Binder design against the oxidative damage protection protein from Gemmatimonadota

Target sequence: MAVITCARCGLEGESQAFKPLPTEFGQRIYDTICKTCWAEWLKTQQQLINHYGLVPHQPKAKELLLRNMEQFLFGEGAADSIP

Starting minibinder sequence: SDWEEIRRRFIGPDAESLLDFARRNPEGRRRLEETRAMRYFREAVRQGDPIAAHLAFGLLLVASERIRRSS

In silico complex, binder last:
């Protein structure tokens, strides 16, 4: 683990122990999002799943979760890049 | 098994801690296996969808913390 300046909260914090997703987006999260902010996303993800009855392996649910993850962690910039 | 698949896909302290918890706590392991998070993980693996598998793994971490505190 390394100490990073988190792109979401702006604080210095420990990086995550593992790459959250096996994609370039996952690498971005791993490099720039601290462990604390990632934990907050996991709580938010559980809430979204429970509220909307999402099933993560279904294409529409997966896309919704990934879109919300991007917005939660990085804001509107990442969401605007999705056609 | 589900647990071997987790070990294969996820390297790091969080995965090792989860696997160790399941090994040392049979009741906690069984409770984890009954969660919706485990069902989601199992199906994502079956479909060959690594993104879905990683999403489900995050849910498993949250579920394990809740089970650990309630045990």
């Amino acid at each position: 683990m390394a100490v990073i300046t988190c792109a979401r909260c702006g604080l210095e914090g420990e990086s995550q122990a593992f790459k959250p997703l096996p994609t370039e987006f996952g690498q971005r999260i791993y490099d720039t999002i601290c462990k604390t902010c990632w934990a907050e996303w996991l709580k938010t993800q559980q809430q979204l799943i429970n509220h909307y009855g999402l099933v993560p392996h279904q294409p529409k649910a997966k896309e919704l979760l990934l879109r919300n993850m991007e917005q939660f962690l990085f804001g509107e910039g990442a969401a605007d890049s999705i056609p | 098994s589900d647990w071997e698949e987790i070990r294969r896909r996820f390297i790091g302290p969080d995965a090792e801690s989860l696997l160790d918890f399941a090994r040392r706590n049979p009741e906690g392991r069984r409770r984890l296996e009954e969660t919706r998070a485990m069902r989601y993980f199992r199906e994502a693996v079956r479909q060959g969808d690594p993104i879905a598998a990683h999403l489900a793994f995050g849910l498993l971490l949250v579920a394990s913390e809740r089970i650990r505190r309630s045990s």

All structures here are computed, and each reported effect rests on a prediction of the interface rather than a measurement.

Trial 1. Do the binder changes Arg24Ser and Gln47Arg tend to improve or spoil predicted binding, compared with the baseline (the best design so far, here the starting one)?

Result: They seem to do neither, and the baseline stays. Position 24, in helix 2, has no lasting contact with the target as either residue. In helix 4, Arg47 keeps the glutamine's contact with the target's His57 and adds a hydrogen bond to it, while the binder's Phe10 gains contact with the target's Phe18. These additions bring no clear benefit.

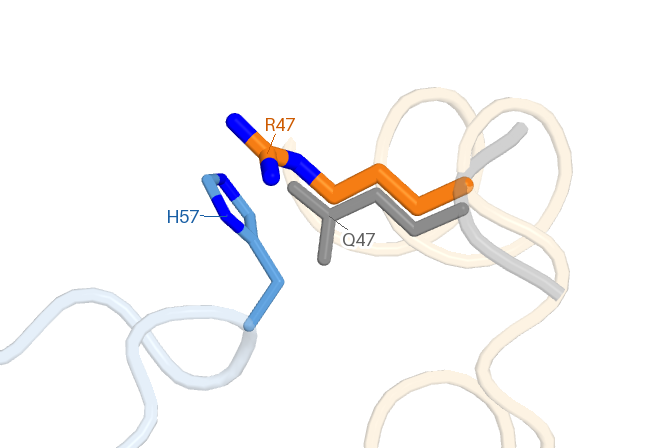
Gln47Arg beside the target's His57, with the old side chain in gray, the new one in orange and target residues in blue. The close-ups each come from a single predicted structure, whose polar contacts are dashed; a bond that most other predictions lack is treated as absent in the text.

Trial 2. Does pairing Tyr40Met with Val62Met improve predicted binding, or is it a liability?

Result: Neither; the pair is neutral and is not kept. In helix 4, Tyr40 lies against the target's Val55 and Pro56, whereas methionine meets Ile49 and Pro56. In helix 5, Met62 keeps valine's contact with the target's Leu42 and extends to Lys43. Nearby contacts shift too, with the binder's Leu59 losing the target's Ile49. Flexible, nonpolar methionine appears to be tolerated at both sites.

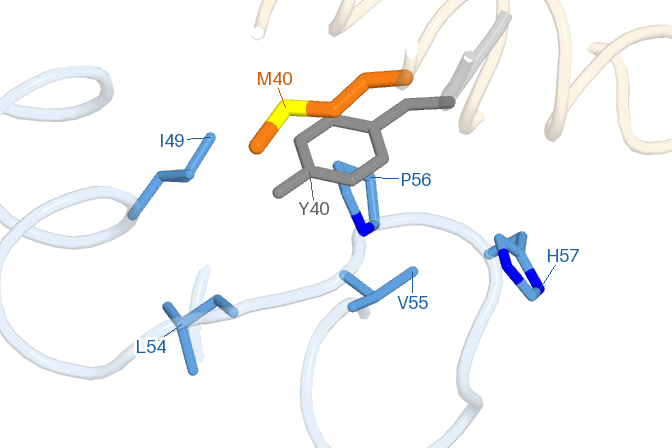
Tyr40Met with the target's Ile49, Leu54, Val55, Pro56 and His57.

Trial 3. Would you expect Asp14Thr and Ile51Lys to loosen this binder's hold on the target?

Result: Yes, the predicted hold loosens, and both are dropped. In the baseline, Asp14 in helix 2 touches the target's Phe18, and Ile51 in helix 5 nestles among its Thr23, Lys62 and Leu66. The variant cannot be placed reliably. A positive charge beside the target's lysine and leucine is a plausible cause, though Asp14Thr may contribute.

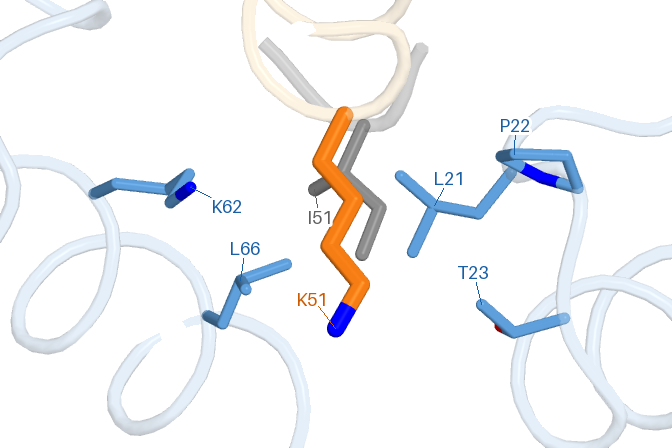
Ile51Lys with the target's Leu21, Pro22, Thr23, Lys62 and Leu66.

Trial 4. Is Tyr40Trp an upgrade over the baseline for predicted binding?

Result: Yes, it's an upgrade, and it becomes the baseline. Tryptophan retains tyrosine's contacts with the target's Val55 and Pro56 and adds Ile49 and His57. Its broader double ring probably covers more of this largely nonpolar patch, spanning from a target helix to the adjoining loop.

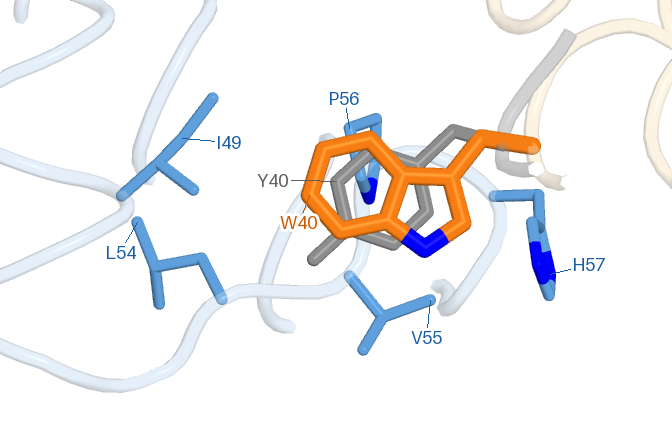
Tyr40Trp with the target's Ile49, Leu54, Val55, Pro56 and His57.

Trial 5. Does Phe10Val improve complementarity at the interface with the target?

Result: No, predicted binding is about the same, so Phe10 stays. This binder loop residue has no consistent target contact in the baseline. Valine meets the target's Phe18, and the binder's Asp14 picks up the target's Ala17. New contacts evidently do not guarantee a better design.

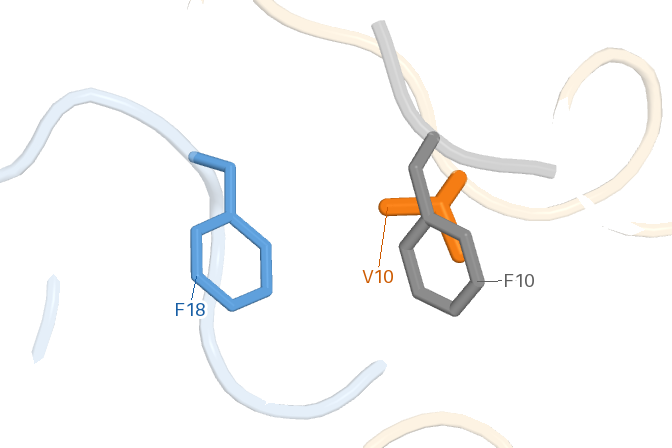
Phe10Val beside the target's Phe18.

Trial 6. Does Trp40Val hurt the binder's binding?

Result: Yes, it hurts predicted binding badly and is rejected. Tryptophan spans the target's Ile49, Val55, Pro56 and His57, but with valine no dependable binding arrangement emerges. Valine is also nonpolar, so the likely problem is reach: its short, branched side chain cannot extend as tryptophan, tyrosine or methionine can.

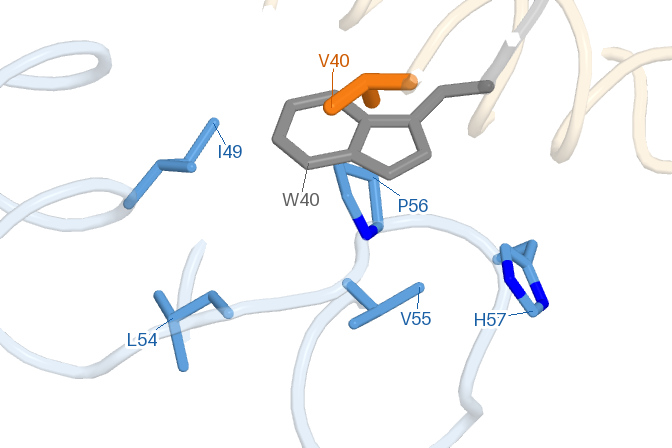
Trp40Val with the target's Ile49, Leu54, Val55, Pro56 and His57.

Trial 7. Could you tell me whether Trp40Ala tends to improve or spoil binding to the target?

Result: It is predicted to spoil it severely, and Trp40 stays. A lone methyl group replaces the rings that covered the target's Ile49 and Val55 to His57, and the binder's placement becomes uncertain. Alanine suits helices well, which points to lost packing as the cause more than a disturbed helix 4.

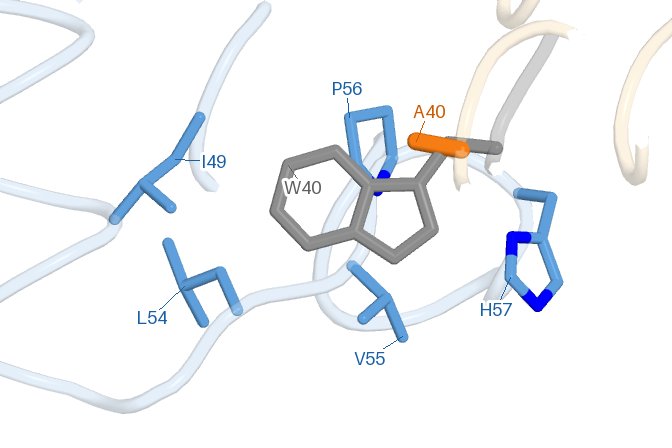
Trp40Ala with the target's Ile49, Leu54, Val55, Pro56 and His57.

Trial 8. Does combining Ile51Val with Leu59Ala improve binding, or is it a liability?

Result: It improves predicted binding, and both changes enter the baseline. Each shrinks a side chain in helix 5. Val51 keeps the target's Lys62 and Leu66 and trades Thr23 for Pro22. Leu59 rested against the target's Gln45 and Ile49, while alanine only grazes Gln45 and Gln46. The binder's Leu55 gains contact with the target's Lys62 and a backbone hydrogen bond to Gln45, a bond also seen in the starting design. Less bulk may let the helix seat better, but neither change can be credited alone.

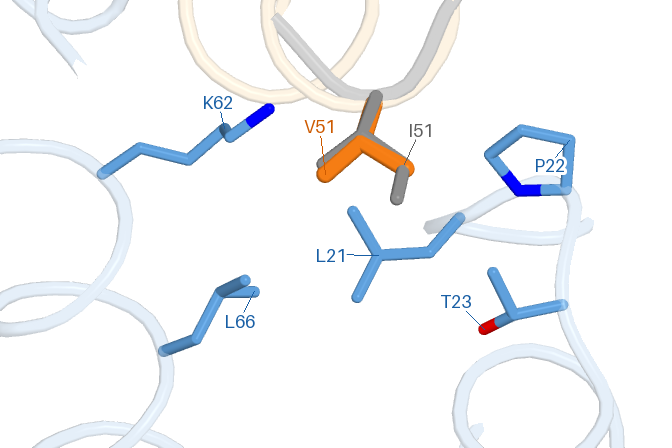
Ile51Val with the target's Leu21, Pro22, Thr23, Lys62 and Leu66.

Trial 9. Would you expect Ala44Gly to loosen the binder's hold?

Result: No, the predicted hold is much the same, and the baseline stands. Ala44, in helix 4, only brushes the target's His57, and glycine gives up that contact. The methyl group seems to contribute little.

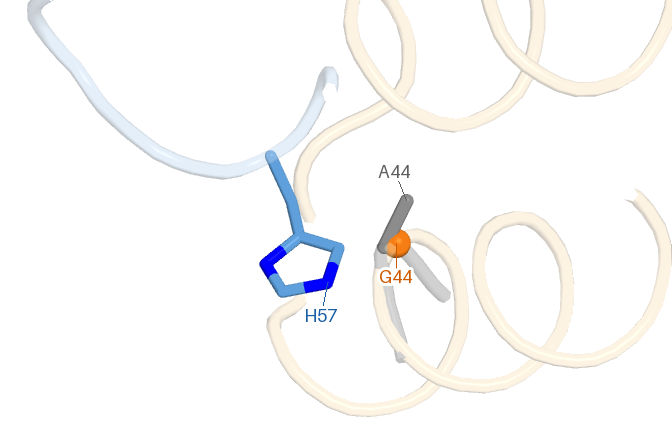
Ala44Gly near the target's His57.

Trial 10. Is Asp14Ser together with Leu55Ser an upgrade over the baseline?

Result: No, it's a steep downgrade in predicted binding and is discarded. Asp14 contacts the target's Phe18. Leu55, in helix 5, fits against the target's Leu21 and Lys62 and makes the backbone hydrogen bond to Gln45. With two serines, the complex has no trustworthy geometry. Losing leucine's nonpolar bulk is a likely reason, although this pair does not isolate it.

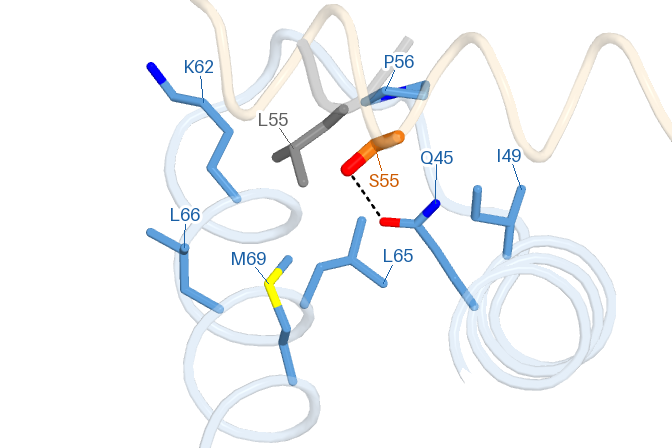
Leu55Ser with the target's Gln45, Ile49, Pro56, Lys62, Leu65, Leu66 and Met69.

Trial 11. Does Leu55Glu improve complementarity with the target?

Result: No, predicted binding worsens greatly, so Leu55 stays. Its contacts with the target's Leu21, Lys62 and Gln45 give way to an unresolved placement. Glutamate could in principle pair with that lysine, but the site is lined by the target's Leu21, Leu65, Leu66 and Met69, where burying a charge is probably costly. This single change shows that position 55 matters by itself.

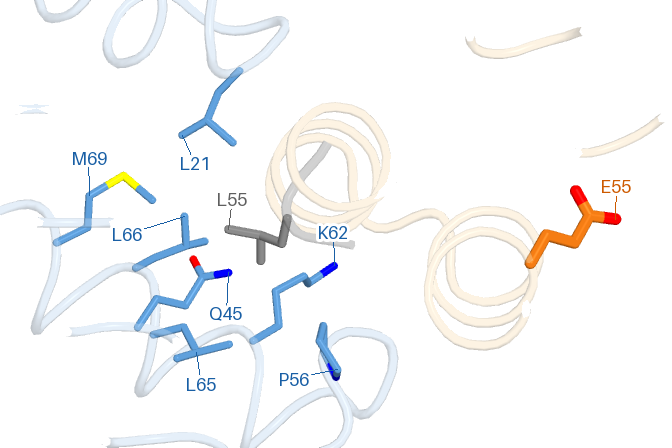
Leu55Glu laid onto the earlier design's pose, with the target's Leu21, Gln45, Pro56, Lys62, Leu65, Leu66 and Met69.

Trial 12. Do Asp49Pro and Phe57Val hurt the binder's binding?

Result: Yes, they hurt predicted binding badly, and neither is kept. Asp49, in the loop before helix 5, forms a salt bridge with the target's Lys62, and Phe57, within that helix, meets the target's Phe18. The variant has no reliable docking position. Proline removes the charge and restricts the backbone, while valine removes an aromatic ring, and either could be responsible.

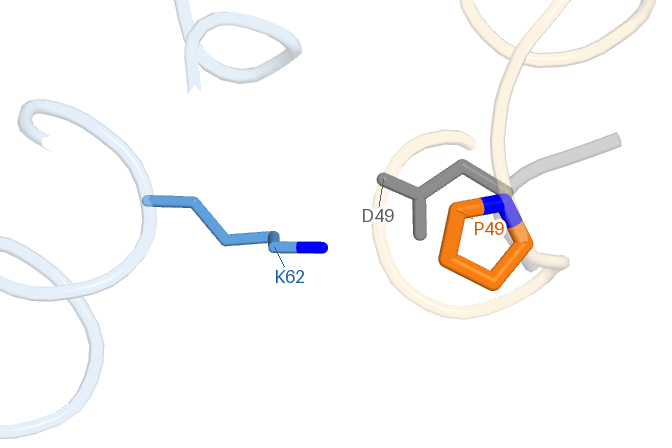
Asp49Pro laid onto the earlier design's pose, beside the target's Lys62.

Trial 13. Do Ala44Lys and Leu55His tend to improve or spoil binding?

Result: They are predicted to spoil it severely, and the baseline holds. Ala44 only skims the target's His57, whereas Leu55 engages its Leu21, Lys62 and Gln45. No convincing complex is found after the changes. Histidine's polar ring may fit poorly in leucine's oily site, consistent with the serine and glutamate variants, though the long, charged Lys44 could also interfere.

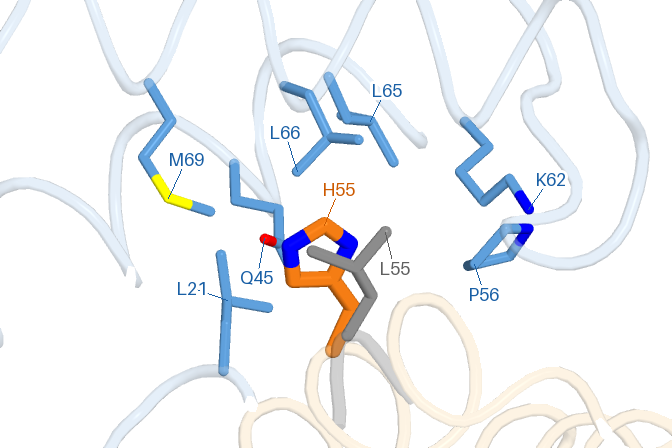
Leu55His laid onto the earlier design's pose, with the target's Leu21, Gln45, Pro56, Lys62, Leu65, Leu66 and Met69.

Trial 14. Does Arg36Leu with Gln47Ser improve binding, or is it a liability?

Result: It's a predicted liability and is set aside. Both positions lie in helix 4. Arg36 hydrogen-bonds to the target's Asn50, which leucine's side chain cannot do, and Gln47 lightly touches the target's His57. Neither replacement keeps a stable contact. A new hydrogen bond from the binder's Glu43 to the target's His57 does not compensate. The lost arginine bond may be the larger cost, but it is not tested alone.

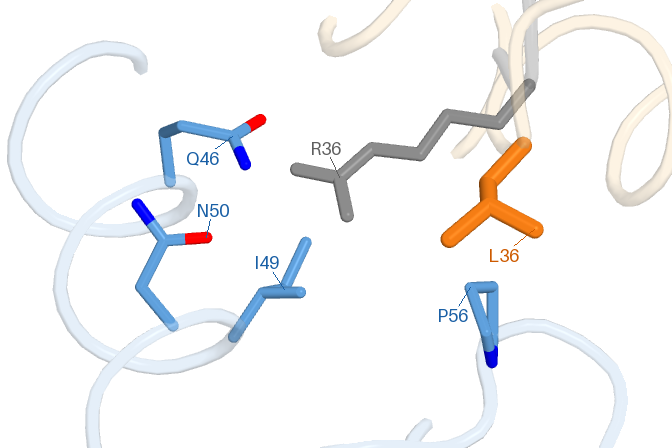
Arg36Leu with the target's Gln46, Ile49, Asn50 and Pro56.

Trial 15. Would you expect Gly12Asn to loosen the binder's hold on the target?

Result: No, it tightens the predicted hold and joins the baseline. Gly12, in the loop before helix 2, makes only glancing contact with the target's Ala17. Asparagine instead lies against the target's Phe18. It probably supplies surface for that ring to rest on while tolerating the turn shapes that glycine often adopts.

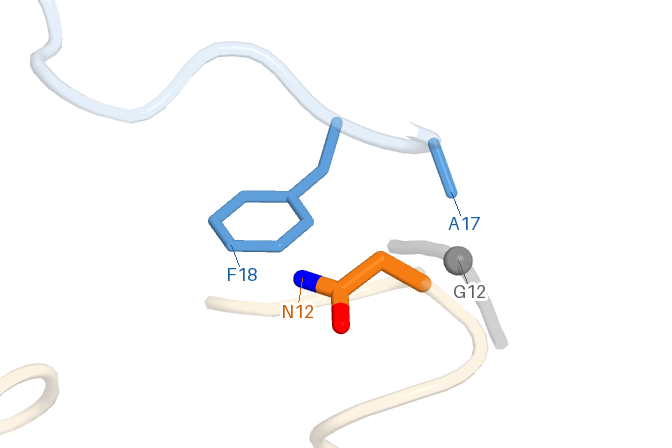
Gly12Asn with the target's Ala17 and Phe18.

Trial 16. Is Ala56Val an upgrade over the baseline?

Result: No, it's a downgrade in predicted binding, so Ala56 stays. Alanine, in helix 5, has no regular target contact. Valine reaches the target's Pro56, and the binder's Leu55 adds the target's Leu66, so the contacts do not explain the decline. The branched side chain may crowd the interface or suit the helix less well.

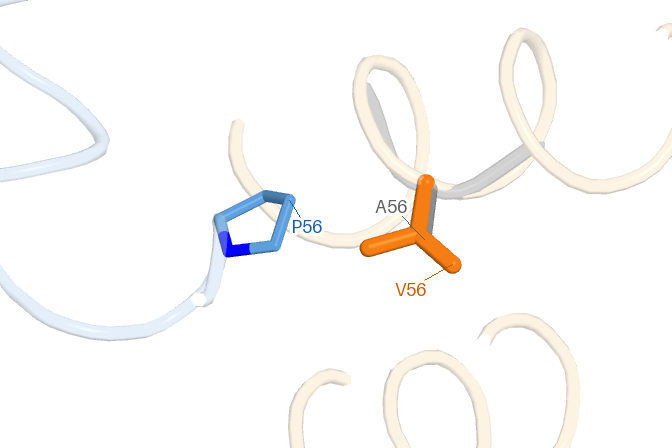
Ala56Val beside the target's Pro56.

Trial 17. Do Ile11Pro and Ser64Met improve complementarity at the interface?

Result: No, predicted binding is essentially unchanged, and the pair is not adopted. Neither loop position 11 nor position 64 in helix 5 holds a contact with the target before or after, which fits the lack of effect.

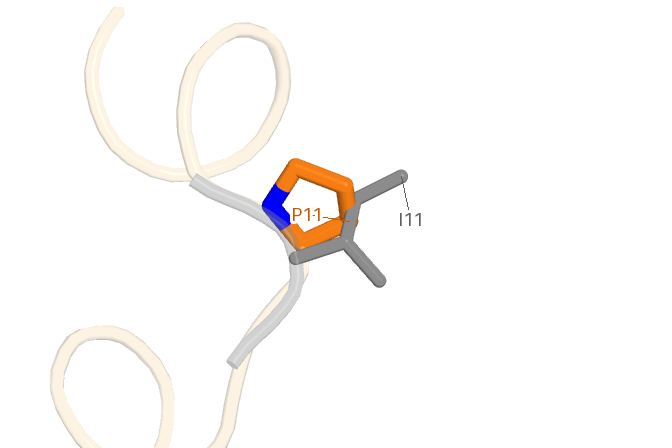
Ile11Pro, with no target residue close enough to be drawn.

Trial 18. Do Trp40Glu and Leu55Ser hurt the binder's binding?

Result: Yes, they hurt predicted binding greatly, and both are rejected. In this baseline Trp40 covers the target's Ile49, Pro56 and His57, while Leu55 meets its Leu21, Lys62 and Gln45. With a charged and a small polar residue in their places, the binder has no clear position on the target. Two nonpolar anchors are probably lost at once, and their shares cannot be separated.

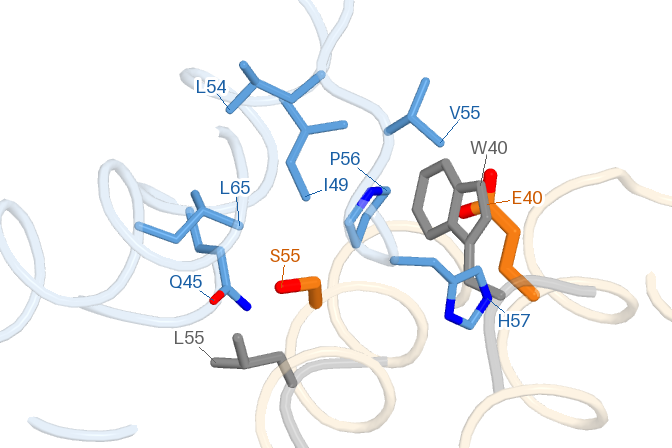
Leu55Ser and Trp40Glu with the target's Gln45, Ile49, Leu54, Val55, Pro56, His57 and Leu65.

Trial 19. Do Ile11Pro and Pro50Asp tend to improve or spoil binding to the target?

Result: They are predicted to improve it, and both are carried forward. Ile11 had no persistent contact, but proline now rests against the target's Phe18. At the start of helix 5, Pro50 lay against the target's Pro22, which aspartate barely reaches. Proline may steady the loop, and aspartate often stabilizes the first turn of a helix. Ile11Pro gave no gain when paired with Ser64Met, so Pro50Asp or the combination may matter, but neither is tested alone.

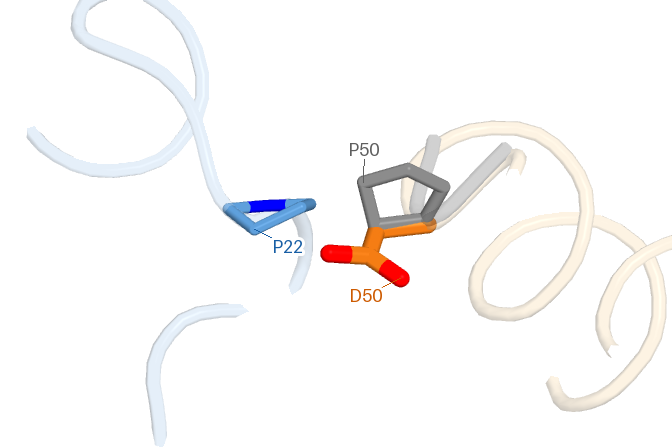
Pro50Asp beside the target's Pro22.

The best design overall comes from trial 19 and carries Ile11Pro, Gly12Asn, Tyr40Trp, Pro50Asp, Ile51Val and Leu59Ala. Its predicted binding is far better than the starting design's, and its interface is modelled with confidence.

Final sequence: SDWEEIRRRFPNPDAESLLDFARRNPEGRRRLEETRAMRWFREAVRQGDDVAAHLAFGALLVASERIRRSS

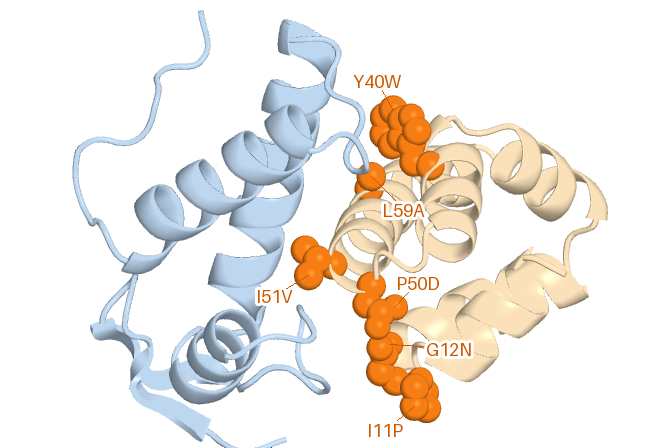
The whole final complex, with the target in pale blue, the binder in pale orange and side chains that differ from the start as orange spheres.

For this target, the predictions favor two nonpolar anchors on the binder. Position 40 needs a large side chain, with tryptophan the best of those tried, to cover the target's Ile49, Pro56 and His57. Position 55 favors leucine, against the target's Leu21 and Lys62. Around these, the favored design pairs valine at 51, facing the target's Pro22, Lys62 and Leu66, with a small alanine at 59. Its Pro11 and Asn12 meet the target's Phe18, and it has aspartate at 50.

The predictions also support keeping the binder's Asp49 for its salt bridge to the target's Lys62, and Arg36 for its hydrogen bond to the target's Asn50, though each was only changed alongside another residue. They argue against short side chains at binder position 40, glutamate at 55 and valine at 56. On the weaker evidence of paired changes, they also disfavor serine or histidine at 55, glutamate at 40, lysine at 51 and valine in place of Phe57.